Designing a minibinder for the Mth938 domain-containing protein

The target is the Mth938 domain-containing protein, with the sequence: MTSPTVKALSWGIMEIPDVGNGKDFKLWPGGGREWNWGETGTRHRPGIQVSDIEELITKGATVVVLSRGFENKLRVDAGVLDYLADKNVSVHIAATPEAVTMYNSLAGTTLVGGLFHSTC

The starting binder has the sequence: QDFDEDEFEYLFKSDSYARIYRKGKNYYVAAYLRKDDGEVYSFFPAPSKEEAEKEAKEILELAR

This is the structural model for those sequences.
């Protein structure tokens, strides 16, 4: 199973041919979906939570890429690193342009997942 | 050199660094890379102290 790649990225929009077009996404080996922050109560602070990441792990990701938005306003909650370490999963955290580049370079050769936020 | 959990060593290049630490029987690399147009944080397991040191050095070569 290969992770879908991001075809295009701009402010407020990501284009992912096998998944859809939208502002925020979860991607994993074999698929992805729009990421609705309300499902887990995620906000910019304290940021991405373990509950946002669990689906990626369940879907088989062994490497995750977490985007912080174009302006790095999205944080990563305390405890996420410990959770991923316990699952033996590597993590890379960057602003969205670099996060997309890293994710795309890993797709096709690794079981990479990601959380992507295409605004601030 | 035996580390307890959360023990680490530092490797540096300019404003970038990598920390290597042991937690239980596992080794980890935590790296911060300063680039011209941003920063990247990476955190990943390694199978040994020696492999962690190798990976830390390699990832720091990506720093500017």
């Amino acid at each position: 199973m290969t992770s879908p790649t991001v075809k295009a990225l701009s402010w407020g929009i990501m284009e992912i041919p096998d998944v859809g077009n939208g502002k925020d996404f979860k991607l994993w080996p074999g698929g992805g979906r729009e990421w609705n922050w309300g499902e887990t109560g995620t906000r910019h602070r304290p940021g991405i939570q373990v509950s946002d990441i669990e689906e990626l792990i369940t879907k088989g990701a062994t490497v995750v890429v977490l985007s912080r938005g174009f302006e790095n306003k999205l944080r990563v909650d305390a405890g996420v690193l410990d959770y991923l370490a316990d699952k033996n999963v590597s993590v890379h955290i960057a602003a969205t342009p670099e996060a997309v580049t890293m994710y795309n370079s890993l797709a096709g050769t690794t079981l990479v997942g990601g959380l992507f936020h295409s605004t601030c | 050199q035996d580390f307890d959990e959360d023990e680490f060593e530092y490797l540096f290049k300019s404003d970038s660094y990598a920390r290597i630490y042991r937690k239980g029987k596992n080794y980890y690399v935590a790296a911060y890379l300063r680039k011209d147009d941003g920063e990247v944080y990476s955190f990943f397991p390694a199978p040994s102290k020696e492999e962690a040191e190798k990976e830390a050095k390699e990832i720091l070569e990506l720093a500017r």

All structures and binding effects described here come from prediction, not from measurement.

Variant 1. If the binder's Lys23 to Ala and Lys35 to Arg go ahead, the starting design is predicted to remain the better binder. The lysines, on strands 2 and 3, form salt bridges with target Asp82 and Glu98 respectively. Alanine cannot keep the first bridge, although arginine could in principle keep the second. The variant has no reliable pose, and neither edit can be blamed alone.

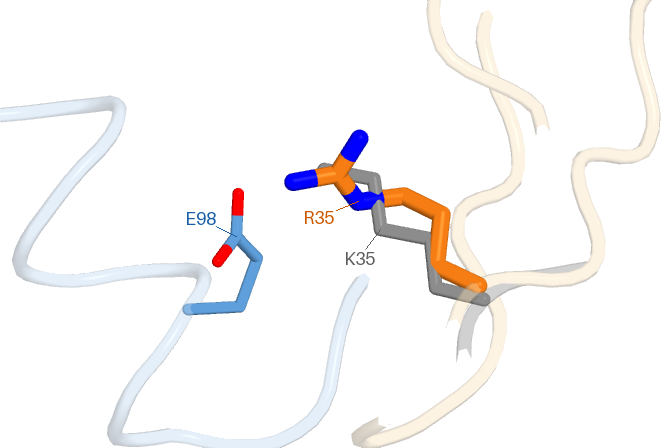
Lys35 to Arg near target Glu98, laid onto the earlier pose, with the old side chain gray, the new one orange and target residues blue. The close-ups each come from a single predicted structure, whose polar contacts are dashed; the text counts only contacts that most of the models share.

Variant 2. Tyr41 to Ala is predicted to fall far behind the working design, which is still the starting sequence. Tyr41, on binder strand 4, makes a backbone-to-backbone hydrogen bond with Ile93 on a target strand. Alanine has the same backbone groups, yet no dependable pose emerges, suggesting that the pairing needs a substantial side chain to support it.

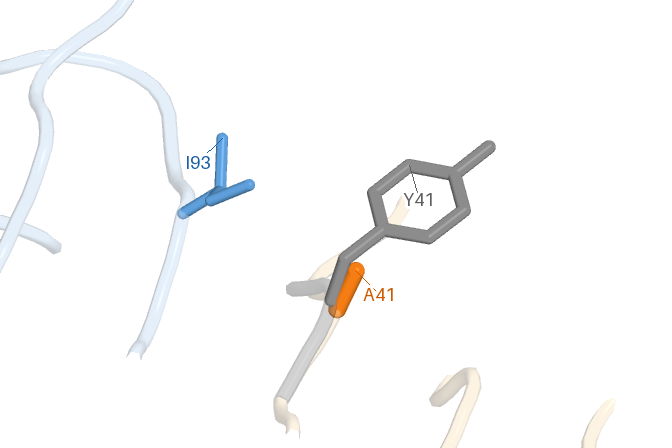
Tyr41 to Ala near target Ile93, laid onto the earlier pose.

Variant 3. For Tyr41 to Phe, the predicted binding outlook is positive. The backbone bond to target Ile93 stays, and the ring now packs against target Leu81 and Ile93. Without its hydroxyl, the ring probably settles more easily against these nonpolar side chains. Phe41 enters the working design.

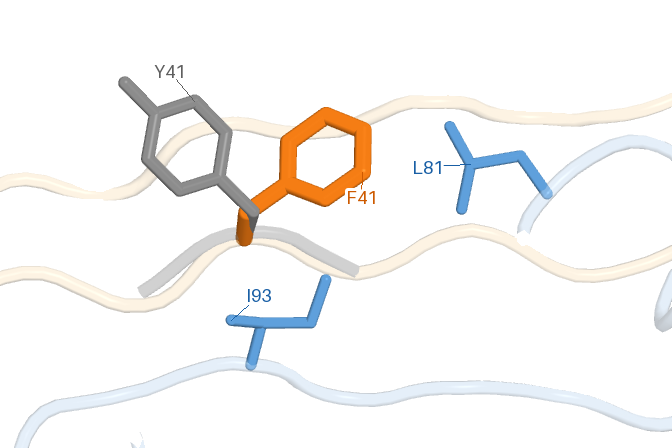
Tyr41 to Phe beside target Leu81 and Ile93.

Variant 4. The binder bearing Asp2 to Gln is expected to stick about as well as the working design. Neither residue makes a lasting target contact from this loop near the N-terminus, so removing the negative charge seems to matter little. Asp2 stays.

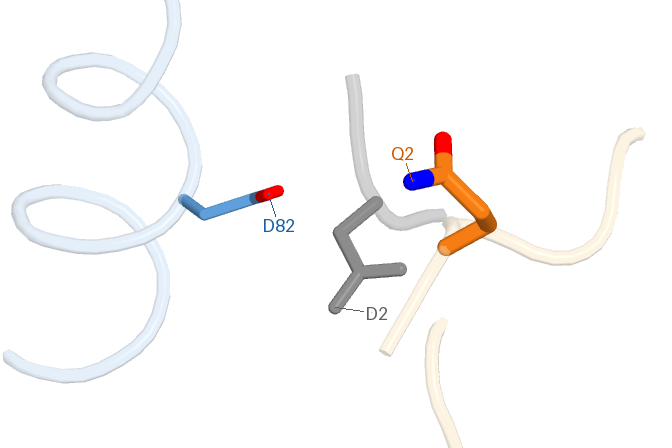
Asp2 to Gln, with target Asp82.

Variant 5. With Pro45 to Leu, the working design is predicted to remain the better binder by a wide margin. Both side chains rest against Asn88 in a target loop, so the contacts do not explain the loss. Proline restricts the backbone, and may hold this part of strand 4 in a shape that leucine does not maintain.

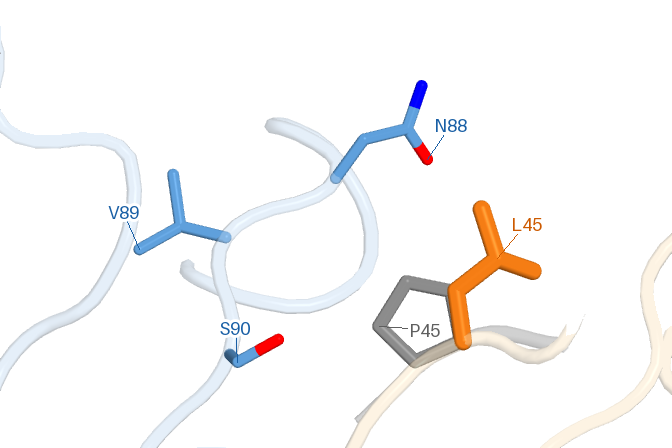
Pro45 to Leu near target Asn88, Val89 and Ser90.

Variant 6. Together, Tyr28 to Lys and Phe41 to Gly are predicted to do far worse than the working design. Tyr28, on strand 3, lies against Ala85 in a target helix, while Phe41 covers target Leu81 and Ile93. Both rings disappear, and the variant cannot be placed on the target with confidence. Glycine fits the pattern of alanine at 41, but the lysine may also contribute.

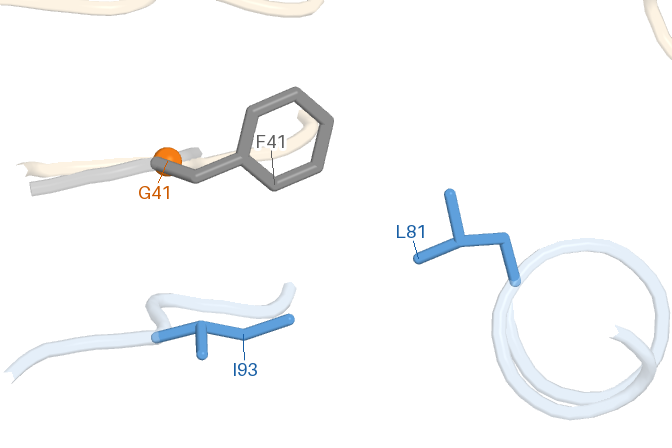
Phe41 to Gly near target Leu81 and Ile93, laid onto the earlier pose.

Variant 7. For Val40 to Lys with Ser42 to Val, the predicted outlook is strongly negative. On strand 4, Val40 touches target Glu98 and Met102, and Ser42 hydrogen bonds to target His92. The variant has no trustworthy pose. Valine lacks the hydroxyl for that bond, and lysine replaces a compact side chain with a long, charged one; either could be costly.

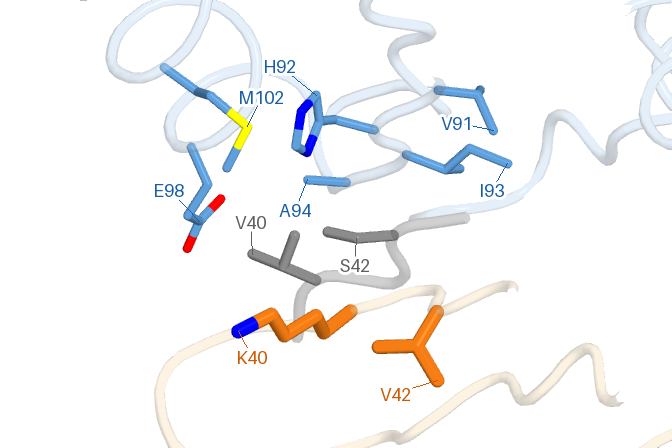
Val40 to Lys and Ser42 to Val, with target residues including His92, Glu98 and Met102.

Variant 8. The binder bearing Asp2 to Ser and Lys23 to Arg is expected to stick better than the working design. Position 2 makes no consistent contact before or after. Lys23, which pairs with target Asp86 in the working design, gives way to an arginine that pairs with target Asp82. Arginine's broad guanidinium group suits a carboxylate, but its share of the gain is not isolated. Both edits are kept.

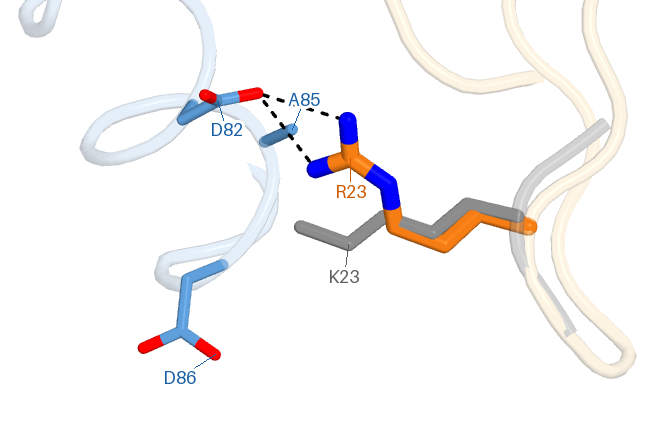
Lys23 to Arg near target Asp82, Ala85 and Asp86.

Variant 9. If Phe43 to Leu is made, the working design should, by prediction, remain the better binder. Phe43, on strand 4, packs against target Leu81 and Val91 and bonds to the Val91 backbone. Leucine keeps that bond and the Leu81 contact but loses the packing on Val91. The smaller side chain apparently cannot span the patch between helix and strand.

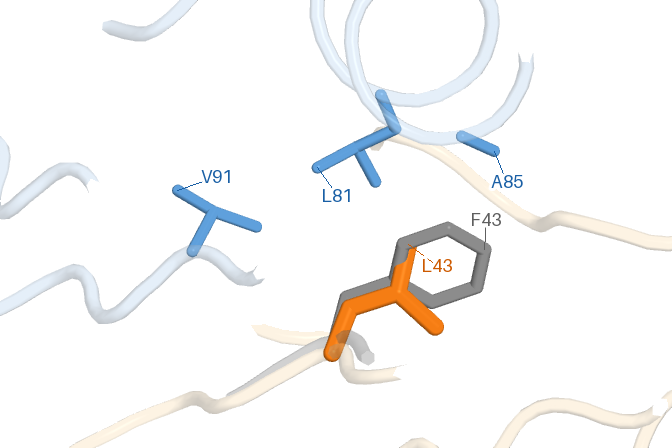
Phe43 to Leu near target Leu81, Ala85 and Val91.

Variant 10. Asn26 to Lys with Tyr32 to Met is predicted to outperform the working design. Neither original residue, both on strand 3, holds a target contact. Lys26 only grazes target Asn88, and Met32 finds no regular partner. Meanwhile, binder Lys35 and Val40 lose their contacts with target Glu98, which hints that these are dispensable. The contacts leave the gain unexplained, and both edits carry forward.

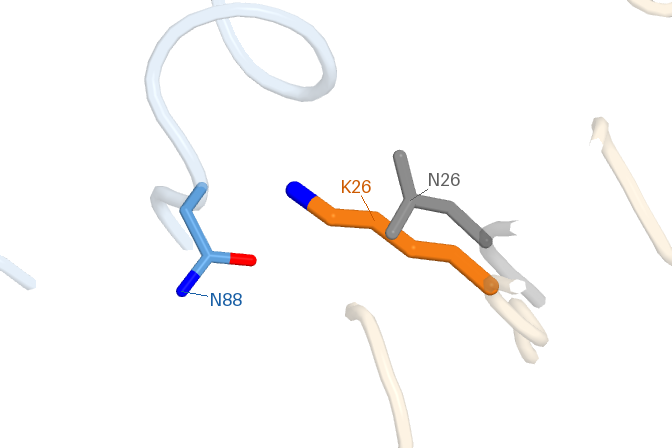
Asn26 to Lys beside target Asn88.

Variant 11. For Ser2 to His with Phe44 to Ser, the computed outlook is much poorer binding. Position 2 still has no stable partner. On strand 4, Ser44 replaces the ring's packing against target Ser90 with a hydrogen bond to it. Binder Arg23 also loses its bridge to target Asp82, and binder Phe43 its packing on target Val91. Losing the ring may loosen the wider interface, though the histidine cannot be ruled out.

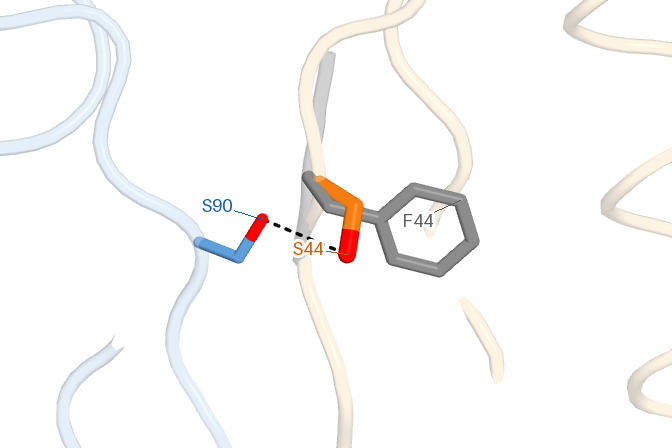
Phe44 to Ser beside target Ser90.

Variant 12. The binder bearing Ser2 to Lys and Phe41 to Tyr is predicted to stick less well than the working design. Lys2 gains packing and a salt bridge with target Asp82, Tyr41 keeps the contacts with target Leu81 and Ile93, and binder Val40 touches target Glu98 again. Added contacts evidently do not guarantee improvement. Given variant 3, the restored hydroxyl is the likelier cause.

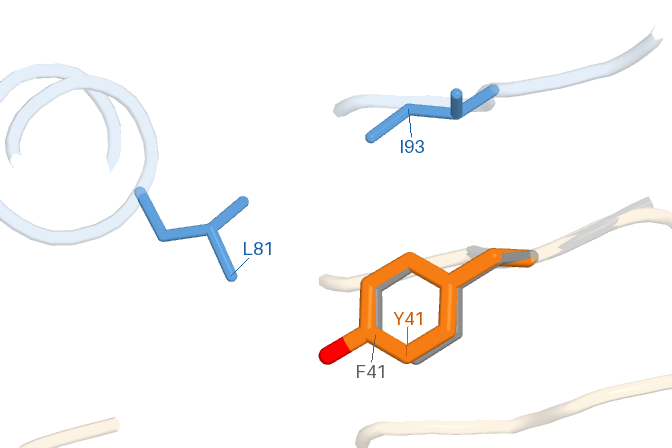
Phe41 to Tyr beside target Leu81 and Ile93.

Variant 13. With Val40 to Ile, the working design is expected to be roughly matched as a binder. Val40 now rests on target Ala94, and isoleucine keeps this contact while reaching Met102 in a target helix. There seems to be room for the extra carbon but little reward for it, so Val40 stays.

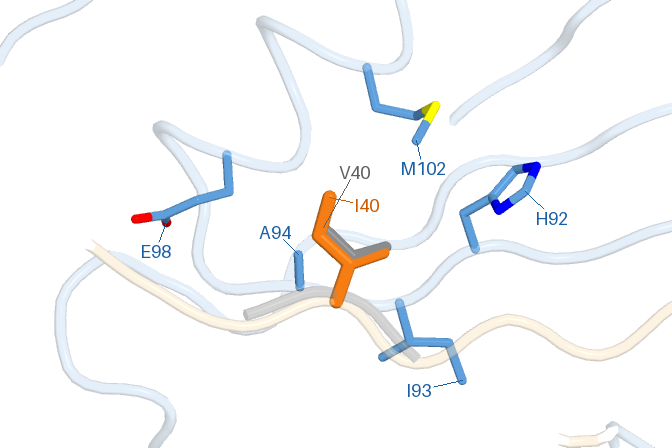
Val40 to Ile, with target residues including Ala94, Glu98 and Met102.

Variant 14. Phe12 to Met comes out about level with the working design in predicted binding. The position is on strand 1, where neither side chain engages the target persistently. One hydrophobic residue appears to serve as well as the other, and Phe12 is retained.

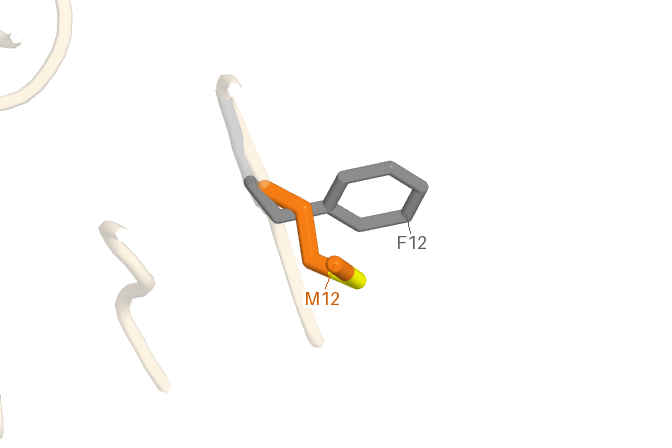
Phe12 to Met, with no target residue close enough to be drawn.

Variant 15. For Asp37 to Glu, the predicted outlook is roughly neutral. Both residues merely brush target Glu98 from a binder loop. The edit lengthens the side chain but keeps a negative charge that offers no attraction to the glutamate. Asp37 remains.

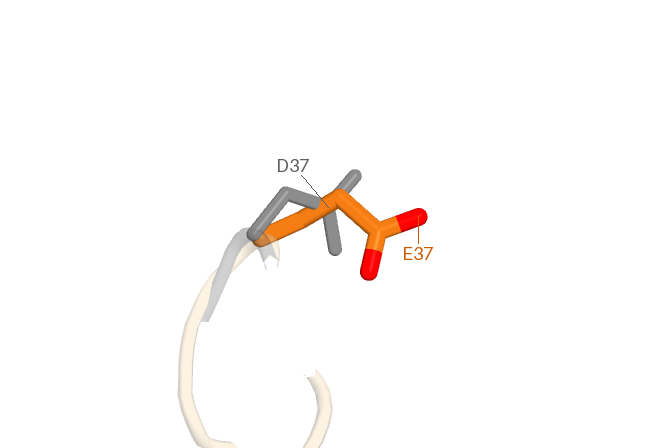
Asp37 to Glu, with no target residue near enough to be shown.

Variant 16. The binder bearing Phe44 to Tyr is predicted to stick far worse than the working design. The ring still lies against target Ser90, but contacts shift elsewhere. Binder Phe3 moves from target Ala85 to Leu81, binder Glu5 bridges to target Arg75, and binder Phe8 meets target Val76. The hydroxyl may prompt a less favorable arrangement, although the local contact does not show why.

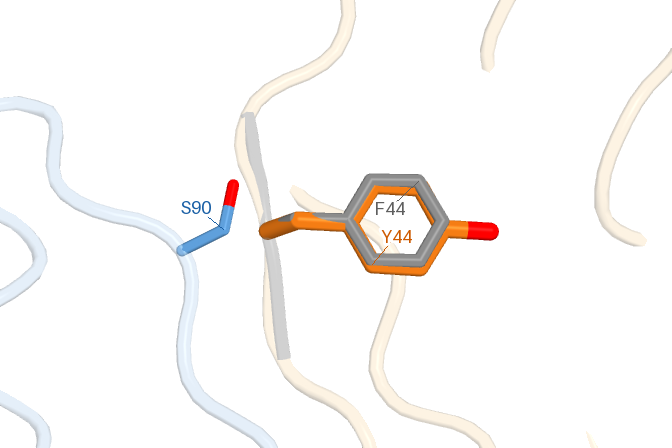
Phe44 to Tyr beside target Ser90.

Variant 17. If Phe41 to Met goes ahead, the working design is predicted to stay far ahead. Methionine keeps the packing on target Leu81 and Ile93 and the backbone bond, so no missing contact accounts for the drop. A flexible chain probably fills this site less well than a flat, rigid ring.

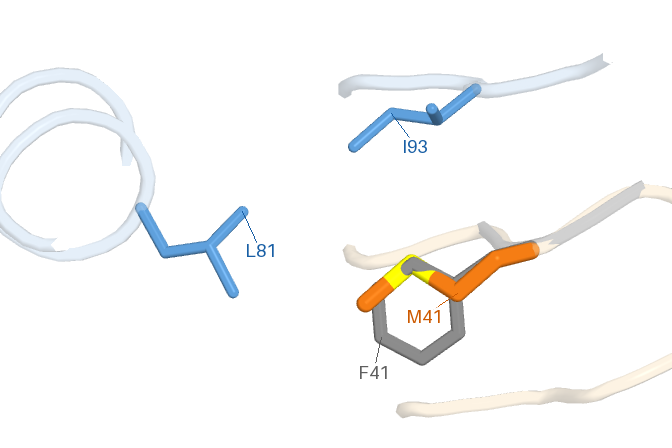
Phe41 to Met beside target Leu81 and Ile93.

Variant 18. Phe41 to Leu is predicted to underperform the working design by a large margin. The backbone bond to target Ile93 survives, but the packing on target Leu81 and Ile93 is gone. Taken with methionine, this suggests that the site needs the reach and shape of the ring as well as hydrophobicity.

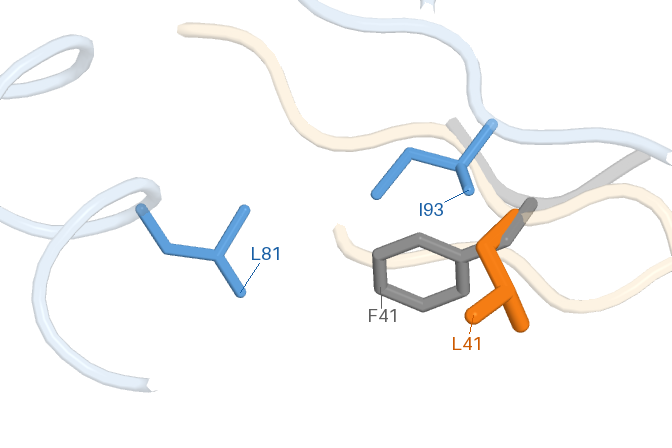
Phe41 to Leu near target Leu81 and Ile93.

Variant 19. For Gln1 to Ser, the computed binding outlook is positive. Gln1 has no sustained target contact, whereas serine lightly touches target Ala78, Leu81 and Asp82. A smaller residue may let the N-terminus settle against the helix, although such faint contacts are thin evidence. Ser1 joins the working design.

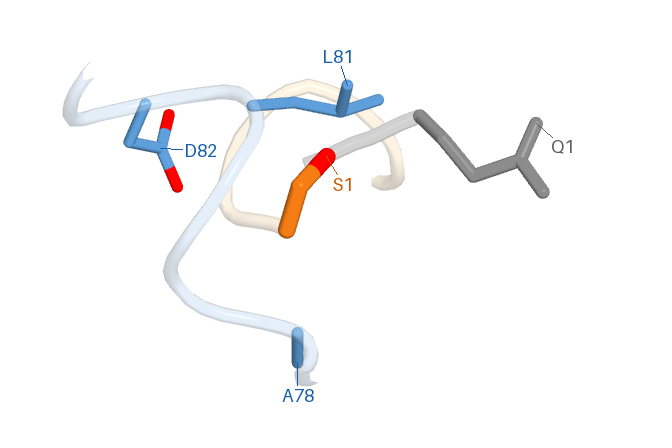
Gln1 to Ser near target Ala78, Leu81 and Asp82, with the old binder laid onto the new pose.

Variant 19 is the best design overall, with a confidently modelled interface and far better predicted binding than the start. It carries Gln1 to Ser, Asp2 to Ser, Lys23 to Arg, Asn26 to Lys, Tyr32 to Met and Tyr41 to Phe.

Its sequence is: SSFDEDEFEYLFKSDSYARIYRRGKKYYVAAMLRKDDGEVFSFFPAPSKEEAEKEAKEILELAR

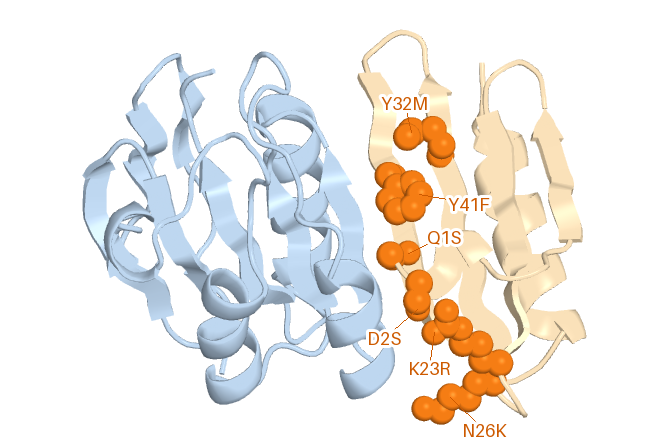
The whole final complex, with the target pale blue, the binder pale orange and the side chains that differ from the start as orange spheres.

The predictions favor a binder whose strand 4 pairs with the target's strand, through backbone bonds from Phe41 to target Ile93 and from Phe43 to target Val91. Phenylalanine is preferred at both positions, covering target Leu81, Ala85, Val91 and Ile93 between them. Binder Ser42 hydrogen bonds to target His92, though it is never edited alone. Phenylalanine at 44, against target Ser90, and proline at 45 are also favored.

Along the target helix, the best model has binder Phe3 and Tyr28 against Ala85, while binder Arg23 and Ser2 engage Asp82 through a salt bridge and hydrogen bonds. This suggests nonpolar surface for Ala85 and positive or hydrogen-bonding partners for Asp82, with a small residue at binder position 1. Binder positions 12, 37 and 40 tolerate the conservative edits tried, and contacts with target Glu98 appear optional.

The predictions argue against replacing the ring at 41 or 43 with a smaller or more flexible side chain, adding a hydroxyl to the ring at 41 or 44, and trading Pro45 for leucine. They favor preserving the fit of these rings over collecting extra contacts at the edges.